Mutating a minibinder against a DUF5055 protein from Olsenella

The binder covered a mostly helical surface on its target, a DUF5055 domain-containing protein from Olsenella. Two stretches of the target chain supplied most of this surface, mixing nonpolar leucine, methionine, alanine and proline with threonines and charged side chains. All structures and outcomes described here were computational predictions, and none was tested by experiment.

Target sequence: MAEKKKQDEYKPIDELDGIDRVVIECDGKEHVARFTRDSVRKMERGGFKPTMIADFLDGSLTGLEDLVSKFILPAFQLDEPGMRFDEAVELFSAIEDKDELLKALMTLYLRPAKAIMENPTTTGRAKFRLV

Starting binder sequence: SDEEDEREDDRIINALWDILFAAIGVRRNGGSADDVEYFLREFLRLSAKVKSRASQYFSAVFSSIMAKLLRRAREKEEAQ

Co-folded model of the target and the binder:
Amino acid sequence: MAEKKKQDEYKPIDELDGIDRVVIECDGKEHVARFTRDSVRKMERGGFKPTMIADFLDGSLTGLEDLVSKFILPAFQLDEPGMRFDEAVELFSAIEDKDELLKALMTLYLRPAKAIMENPTTTGRAKFRLV
Amino acid sequence: SDEEDEREDDRIINALWDILFAAIGVRRNGGSADDVEYFLREFLRLSAKVKSRASQYFSAVFSSIMAKLLRRAREKEEAQ
């Protein structure tokens, strides 16, 4: 009786609230990168726009450093607020499939705005008309 | 059906991601602005098939990134 209630109260990691994340294993240590509506809002209030990705990926050193400081590092800092730029550069440098990492992170970044544009799942809760 | 439209939209969005990163890769490896423009044209053709508003929002953001990639590639060629 009590043991079943304890297990029912514990939710394993595979029953998360639907927030997706990227987990990077490097030198036996796991690092989590993700975005939330609030973290995306803070980034955009700080001047970040998704089209800046085109500027960051122009083949320049400073472009890559801006990619890390303005996009990659904020994603890691959500769960590791003490992560520094040089550590994020090292993690990004160690990833072999950088394009797939960027695809995943850009998908996570855009998800809050996508959710605003989606229709309600069960009902249309509000309507408008022009007057 | 709405579920089939969502699955088709998801397939299209995955293909649009592939096109975007192909264009980034070509530019990063010294490919021409014309090569980037080819990928933008393929991108726009495929993105026109996306049906849902949420998926259309994704494709519009990707389209803006693609257009900027092309603009930067042309600027680089003109500076050389």

The 80-residue minibinder met the target with its first and third helices. Each mutant was made from, and compared with, the parent sequence, meaning the best design up to that point. Mutations always refer to the binder.

Mutant 1. S52T added a methyl group to a loop serine that had no lasting contact with the target. Predicted binding was essentially unchanged, and the parent sequence was kept. The threonine also stayed clear of the target, which probably explained the indifference.

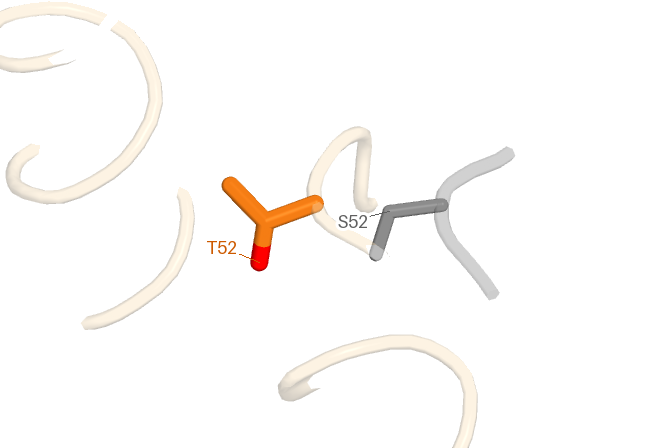
S52T, with the old side chain in gray and the new in orange; target residues, blue in close-ups, were too distant to be drawn here. The close-ups each come from a single predicted structure, whose polar contacts are dashed; the text counts only contacts that most of the models share.

Mutant 2. A54Y+S64Y enlarged two small residues on helix 3. Binder A54 had rested against target K114 and E118, while S64 had grazed target T51. The mutant was predicted to bind far more weakly and was discarded. It could not be placed reliably on the target. Crowding by a tyrosine was plausible, but neither mutation was tested alone.

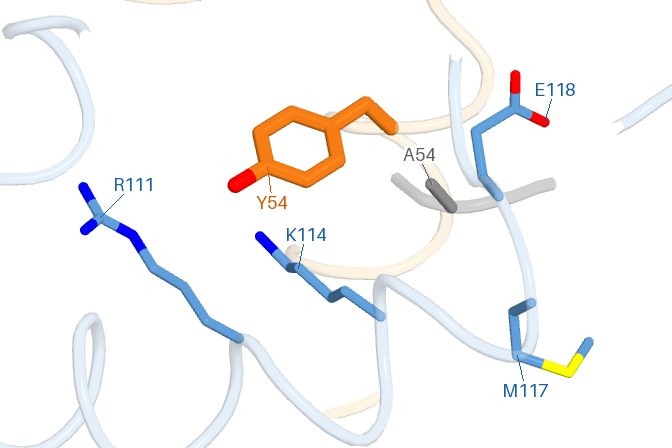
A54Y with target R111, K114, M117 and E118.

Mutant 3. W17Y replaced a helix 1 tryptophan that lay against target K103 and M106. This was expected to help greatly, and the mutant became the parent sequence. The tyrosine kept those contacts, reached target I13, and formed hydrogen bonds to the target's T107 side chain and the backbone of K103 and T107. Binder F58, F62 and I65 also gained packing. A smaller ring tipped with a hydroxyl apparently suited this partly polar site and may have let helix 3 settle closer.

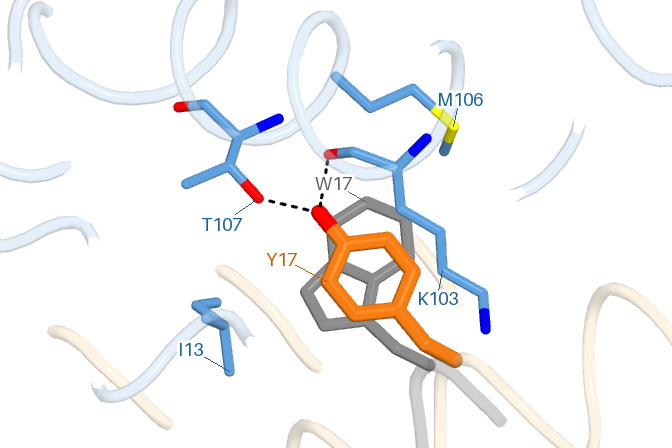
W17Y with target I13, K103, M106 and T107.

Mutant 4. D10S+R27L removed two charges from helix 1. Binder D10 had brushed target I13 and D14, while R27 had hydrogen-bonded to the backbone of target A54 and leaned on target D58. Much weaker binding was predicted, so the pair was dropped. The serine only skimmed target D17, and the leucine found no stable partner. Losing the arginine's hydrogen bond was a possible cause.

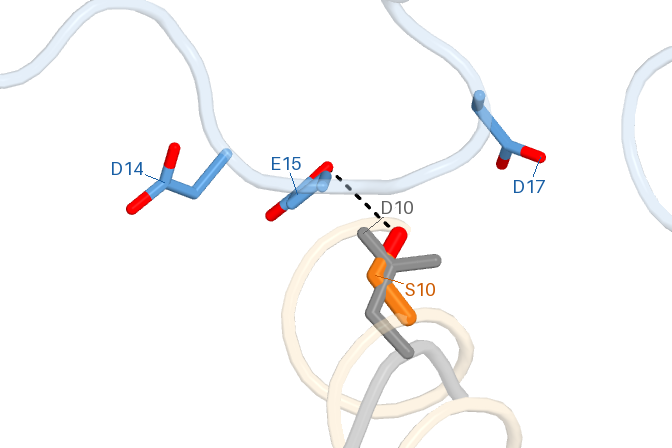
D10S with target D14, E15 and D17.

Mutant 5. R27L alone replaced the arginine that reached target A54 and D58. It was expected to hurt badly and was not retained. The leucine again made no lasting contact, and binder F58 and I65 lost some packing, although other contacts appeared. This mutation was thus sufficient for a large loss, probably because leucine is shorter and its side chain cannot donate a hydrogen bond.

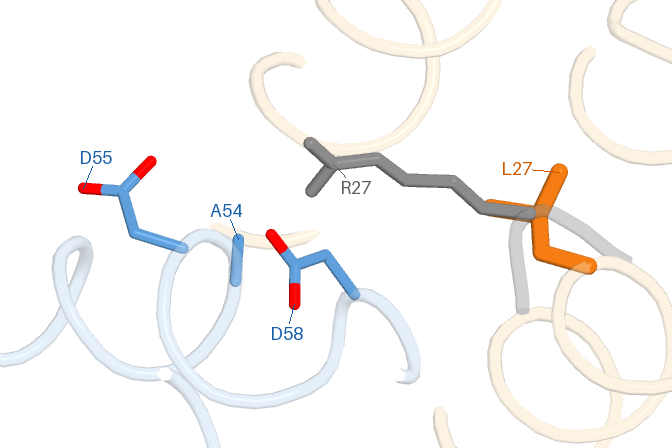
R27L with target A54, D55 and D58.

Mutant 6. D18F put an aromatic ring in place of a helix 1 aspartate that formed a salt bridge with target K103. The prediction was for far weaker binding, and the parent sequence stood. No dependable bound arrangement emerged. Phenylalanine cannot pair with a lysine's charge as aspartate does, so the missing salt bridge was a likely cause.

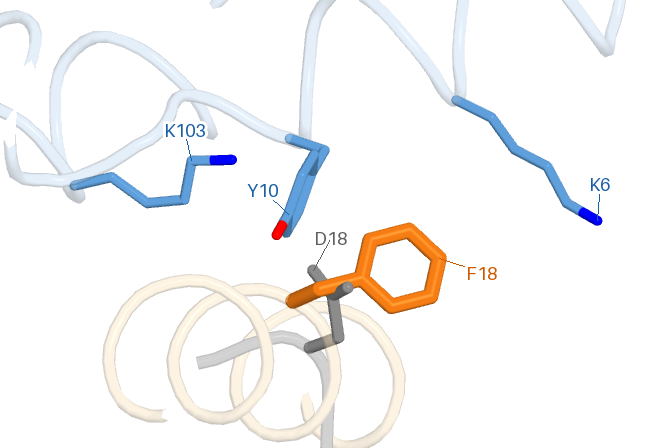
D18F with target K6, Y10 and K103.

Mutant 7. Y57F+I65L made two conservative changes on helix 3. Binder Y57 had covered target L110, A113, K114 and M117, and I65 had met target P50 and A54. Together they were expected to hurt considerably and were set aside. The phenylalanine lost touch with target L110, while the leucine traded target P50 for T51. Precise shape seemed to matter, though either mutation could have been responsible.

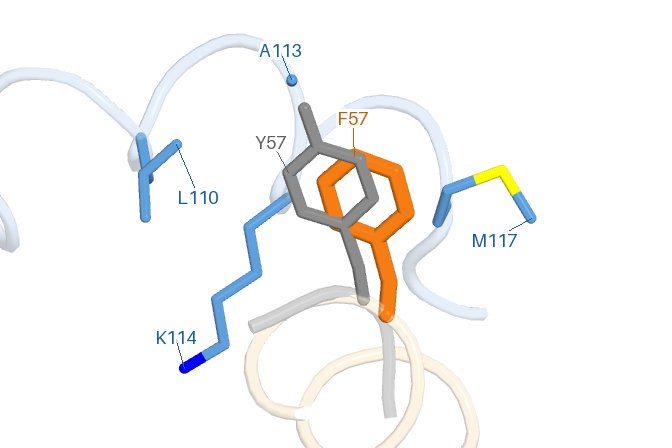
Y57F with target L110, A113, K114 and M117.

Mutant 8. L20Q introduced a polar amide on helix 1, where leucine had lightly touched target M106. This mutant was predicted to bind much more weakly and was rejected. Glutamine kept the faint contact, but binder N14 lost its hydrogen bond to the backbone of target I13, and binder I65 left target A54. The leucine may have supported the binder's own helix packing, since its direct contact explained little.

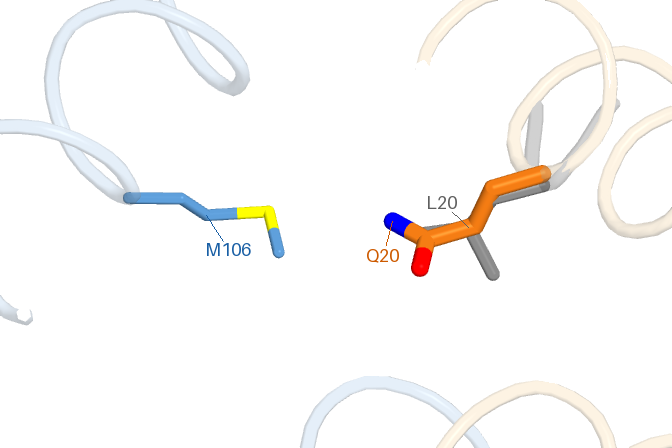
L20Q with target M106.

Mutant 9. F21M+F62N replaced two rings. F21 on helix 1 had lain across target D99, L102, K103 and M106, and F62 on helix 3 had also met target M106. The pair was expected to hurt severely and went no further. The binder shifted, with methionine keeping only target D99 and K103 and asparagine scarcely reaching M106. Poorer nonpolar coverage of that target methionine was a reasonable explanation for the combined effect.

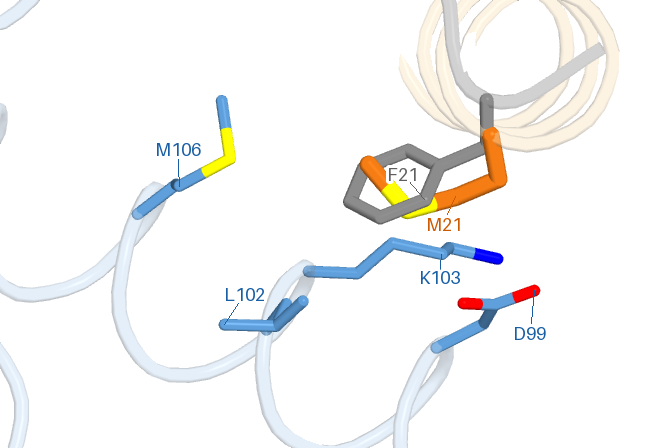
F21M with target D99, L102, K103 and M106.

Mutant 10. Y57K+F58L changed neighboring aromatics on helix 3. The tyrosine had contacted target L110, A113, K114 and M117, and the phenylalanine target I13, T107, L110 and K114. Binding was predicted to be far weaker, and neither mutation was kept. The complex was too uncertain to interpret. A lysine near target K114 might have been repelled, but its effect was not isolated.

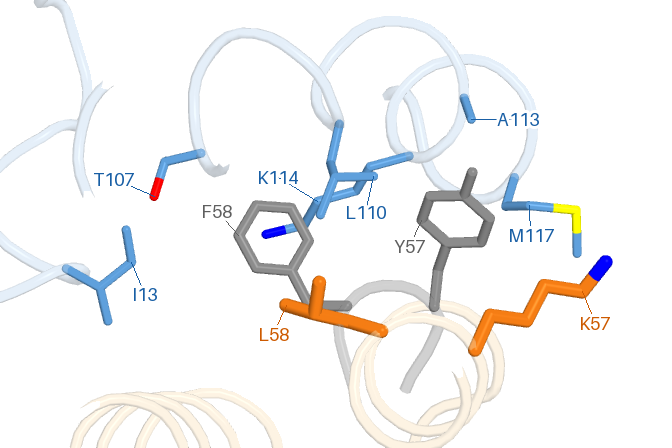
Y57K+F58L with target I13, T107, L110, A113, K114 and M117.

Mutant 11. F21Y added a hydroxyl to the ring seated against target D99, L102, K103 and M106. The addition was expected to hurt greatly, leaving the parent sequence in place. The binder had no well-defined position on the target. Perhaps this site offered the hydroxyl neither room nor a hydrogen-bond partner, unlike the site around binder Y17.

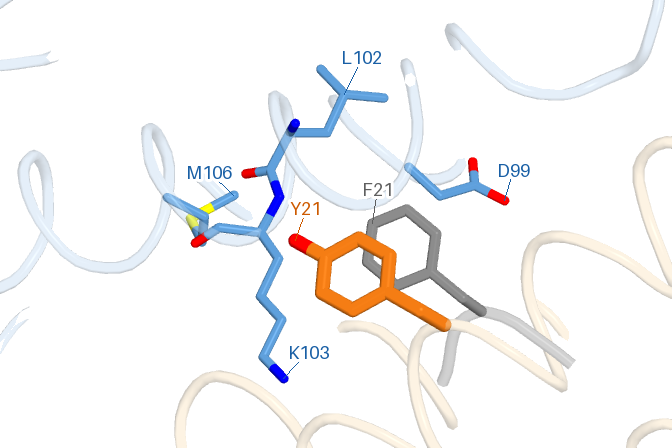
F21Y with target D99, L102, K103 and M106.

Mutant 12. F21K exchanged the same ring, with its contacts from target D99 to M106, for a flexible, positive side chain. Predicted binding weakened sharply, and the mutant was discarded. No trustworthy complex was obtained. Although target D99 offered an opposite charge, lysine was presumably a poor substitute for a flat, nonpolar ring against target L102 and M106.

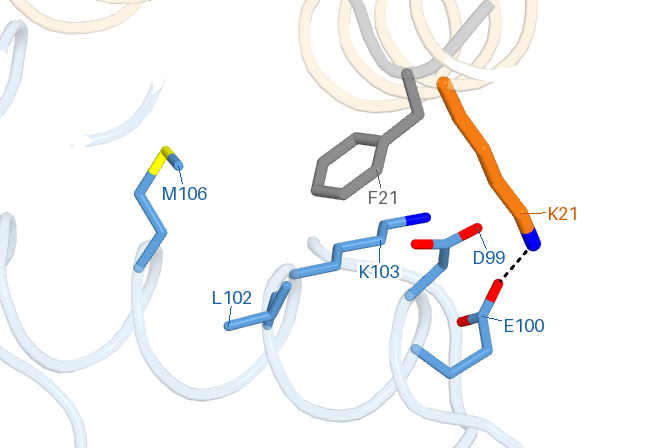
F21K with target D99, E100, L102, K103 and M106.

Mutant 13. I24L+Y57K altered the helix 1 isoleucine touching target L57 and the helix 3 tyrosine lying on target L110, A113, K114 and M117. The combination was predicted to bind much more weakly and was dropped. Its placement was uncertain. Y57K, shared with mutant 10, was the natural suspect, but a cost from I24L could not be excluded.

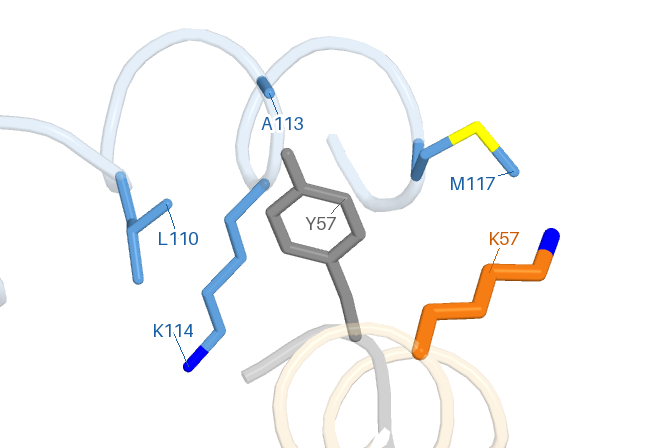
Y57K with target L110, A113, K114 and M117.

Mutant 14. R27K preserved the positive charge of the arginine that engaged target D58 and the backbone of target A54. It was expected to hurt substantially and was not adopted. Lysine lost the hydrogen bond and only grazed target D58, while binder D10 came near the like-charged target D17. Taken with R27L, this suggested that arginine's reach and hydrogen-bonding group mattered beyond charge alone.

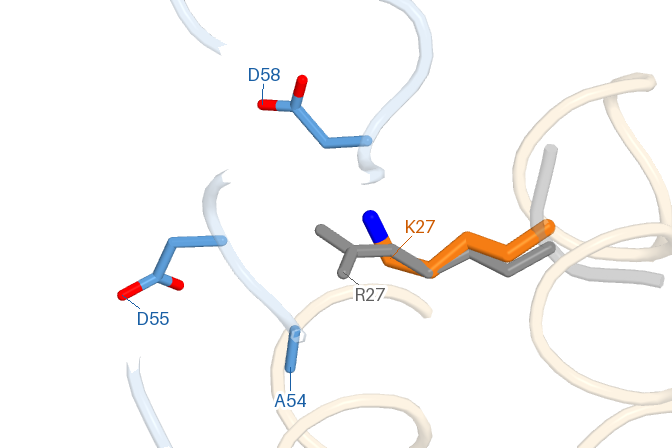
R27K with target A54, D55 and D58.

Mutant 15. R53P placed proline at the start of helix 3, where arginine had brushed target M117. Tighter binding was predicted, and R53P joined W17Y in the parent sequence. Proline made only glancing contact with target M117 and N119, too little to explain the gain. Its ring restricts the backbone and is often favorable in a helix's first turn, so it may have steadied this end.

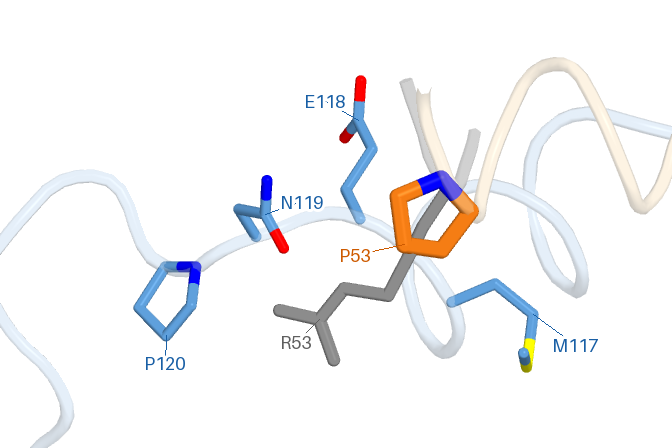
R53P with target M117, E118, N119 and P120.

Mutant 16. F58E+R72K changed two helix 3 residues. Binder F58 had pressed against target T107, L110 and K114, and R72 had formed a salt bridge with target D55. The pair was expected to help, and both entered the parent sequence. Glutamate still touched target L110 and K114 and added a salt bridge to the latter, while lysine kept the bridge to target D55 and also packed against it. These gains may have outweighed contacts lost by binder D10, I13 and N14, though neither mutation could be credited separately.

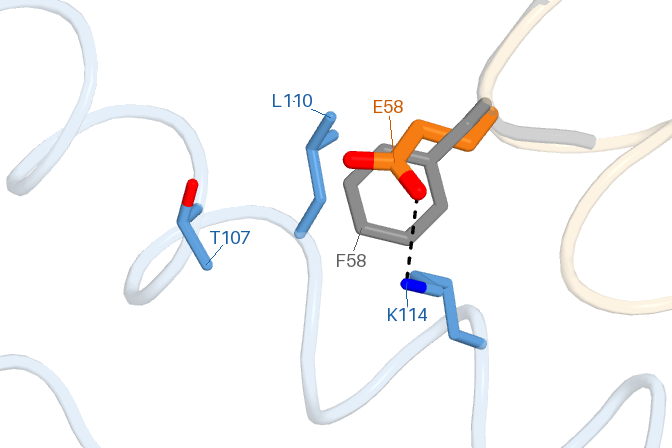
F58E with target T107, L110 and K114.

Mutant 17. S64G removed a helix 3 side chain that only just reached target T51. It was expected to make little difference, so serine stayed. Glycine had the same marginal contact, suggesting that the serine contributed little to the interface.

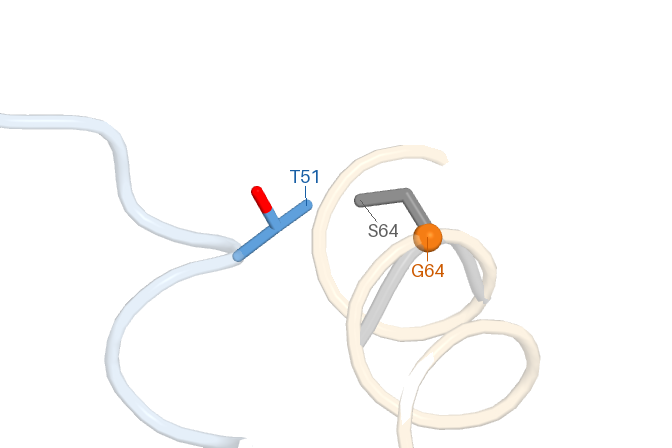
S64G with target T51.

The best design overall was mutant 16, carrying W17Y+R53P+F58E+R72K. It was predicted to bind far more tightly than the starting design, and its interface was modelled with confidence.

Final binder sequence: SDEEDEREDDRIINALYDILFAAIGVRRNGGSADDVEYFLREFLRLSAKVKSPASQYESAVFSSIMAKLLRKAREKEEAQ

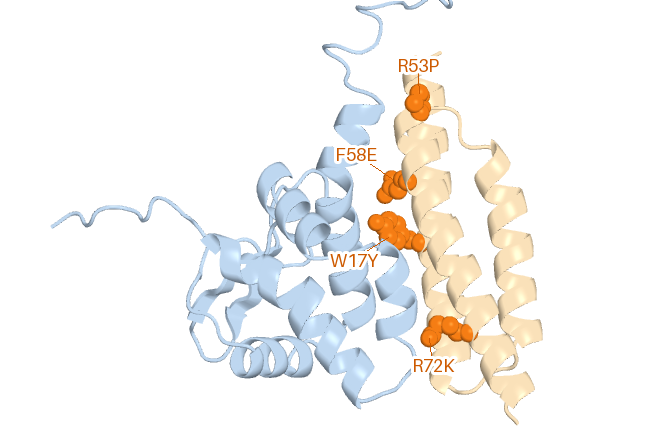
The final complex, with the target in pale blue, the binder in pale orange and side chains that differ from the start as orange spheres.

On binder helix 1, the predictions favored tyrosine at 17 to hydrogen-bond with target T107, aspartate at 18 to pair with target K103, phenylalanine at 21 to cover target L102 and M106, and nonpolar L20 and I24. They also favored arginine at 27, although it was not among the final design's steady contacts.

On helix 3, they favored proline at 53, a small A54, and Y57, V61, F62, I65 and L69 against the target's nonpolar patches. Charges complemented this packing, with binder E58 facing target K114 and binder K68 and K72 facing target D55. Apart from proline, these preferences rested on paired mutations or modelled contacts alone.

The predictions argued against tyrosine or lysine at binder position 21, phenylalanine at 18, glutamine at 20, and leucine or lysine at 27. With less certainty about the individual mutations, they also disfavored lysine at 57 and bulky rings at 54 and 64.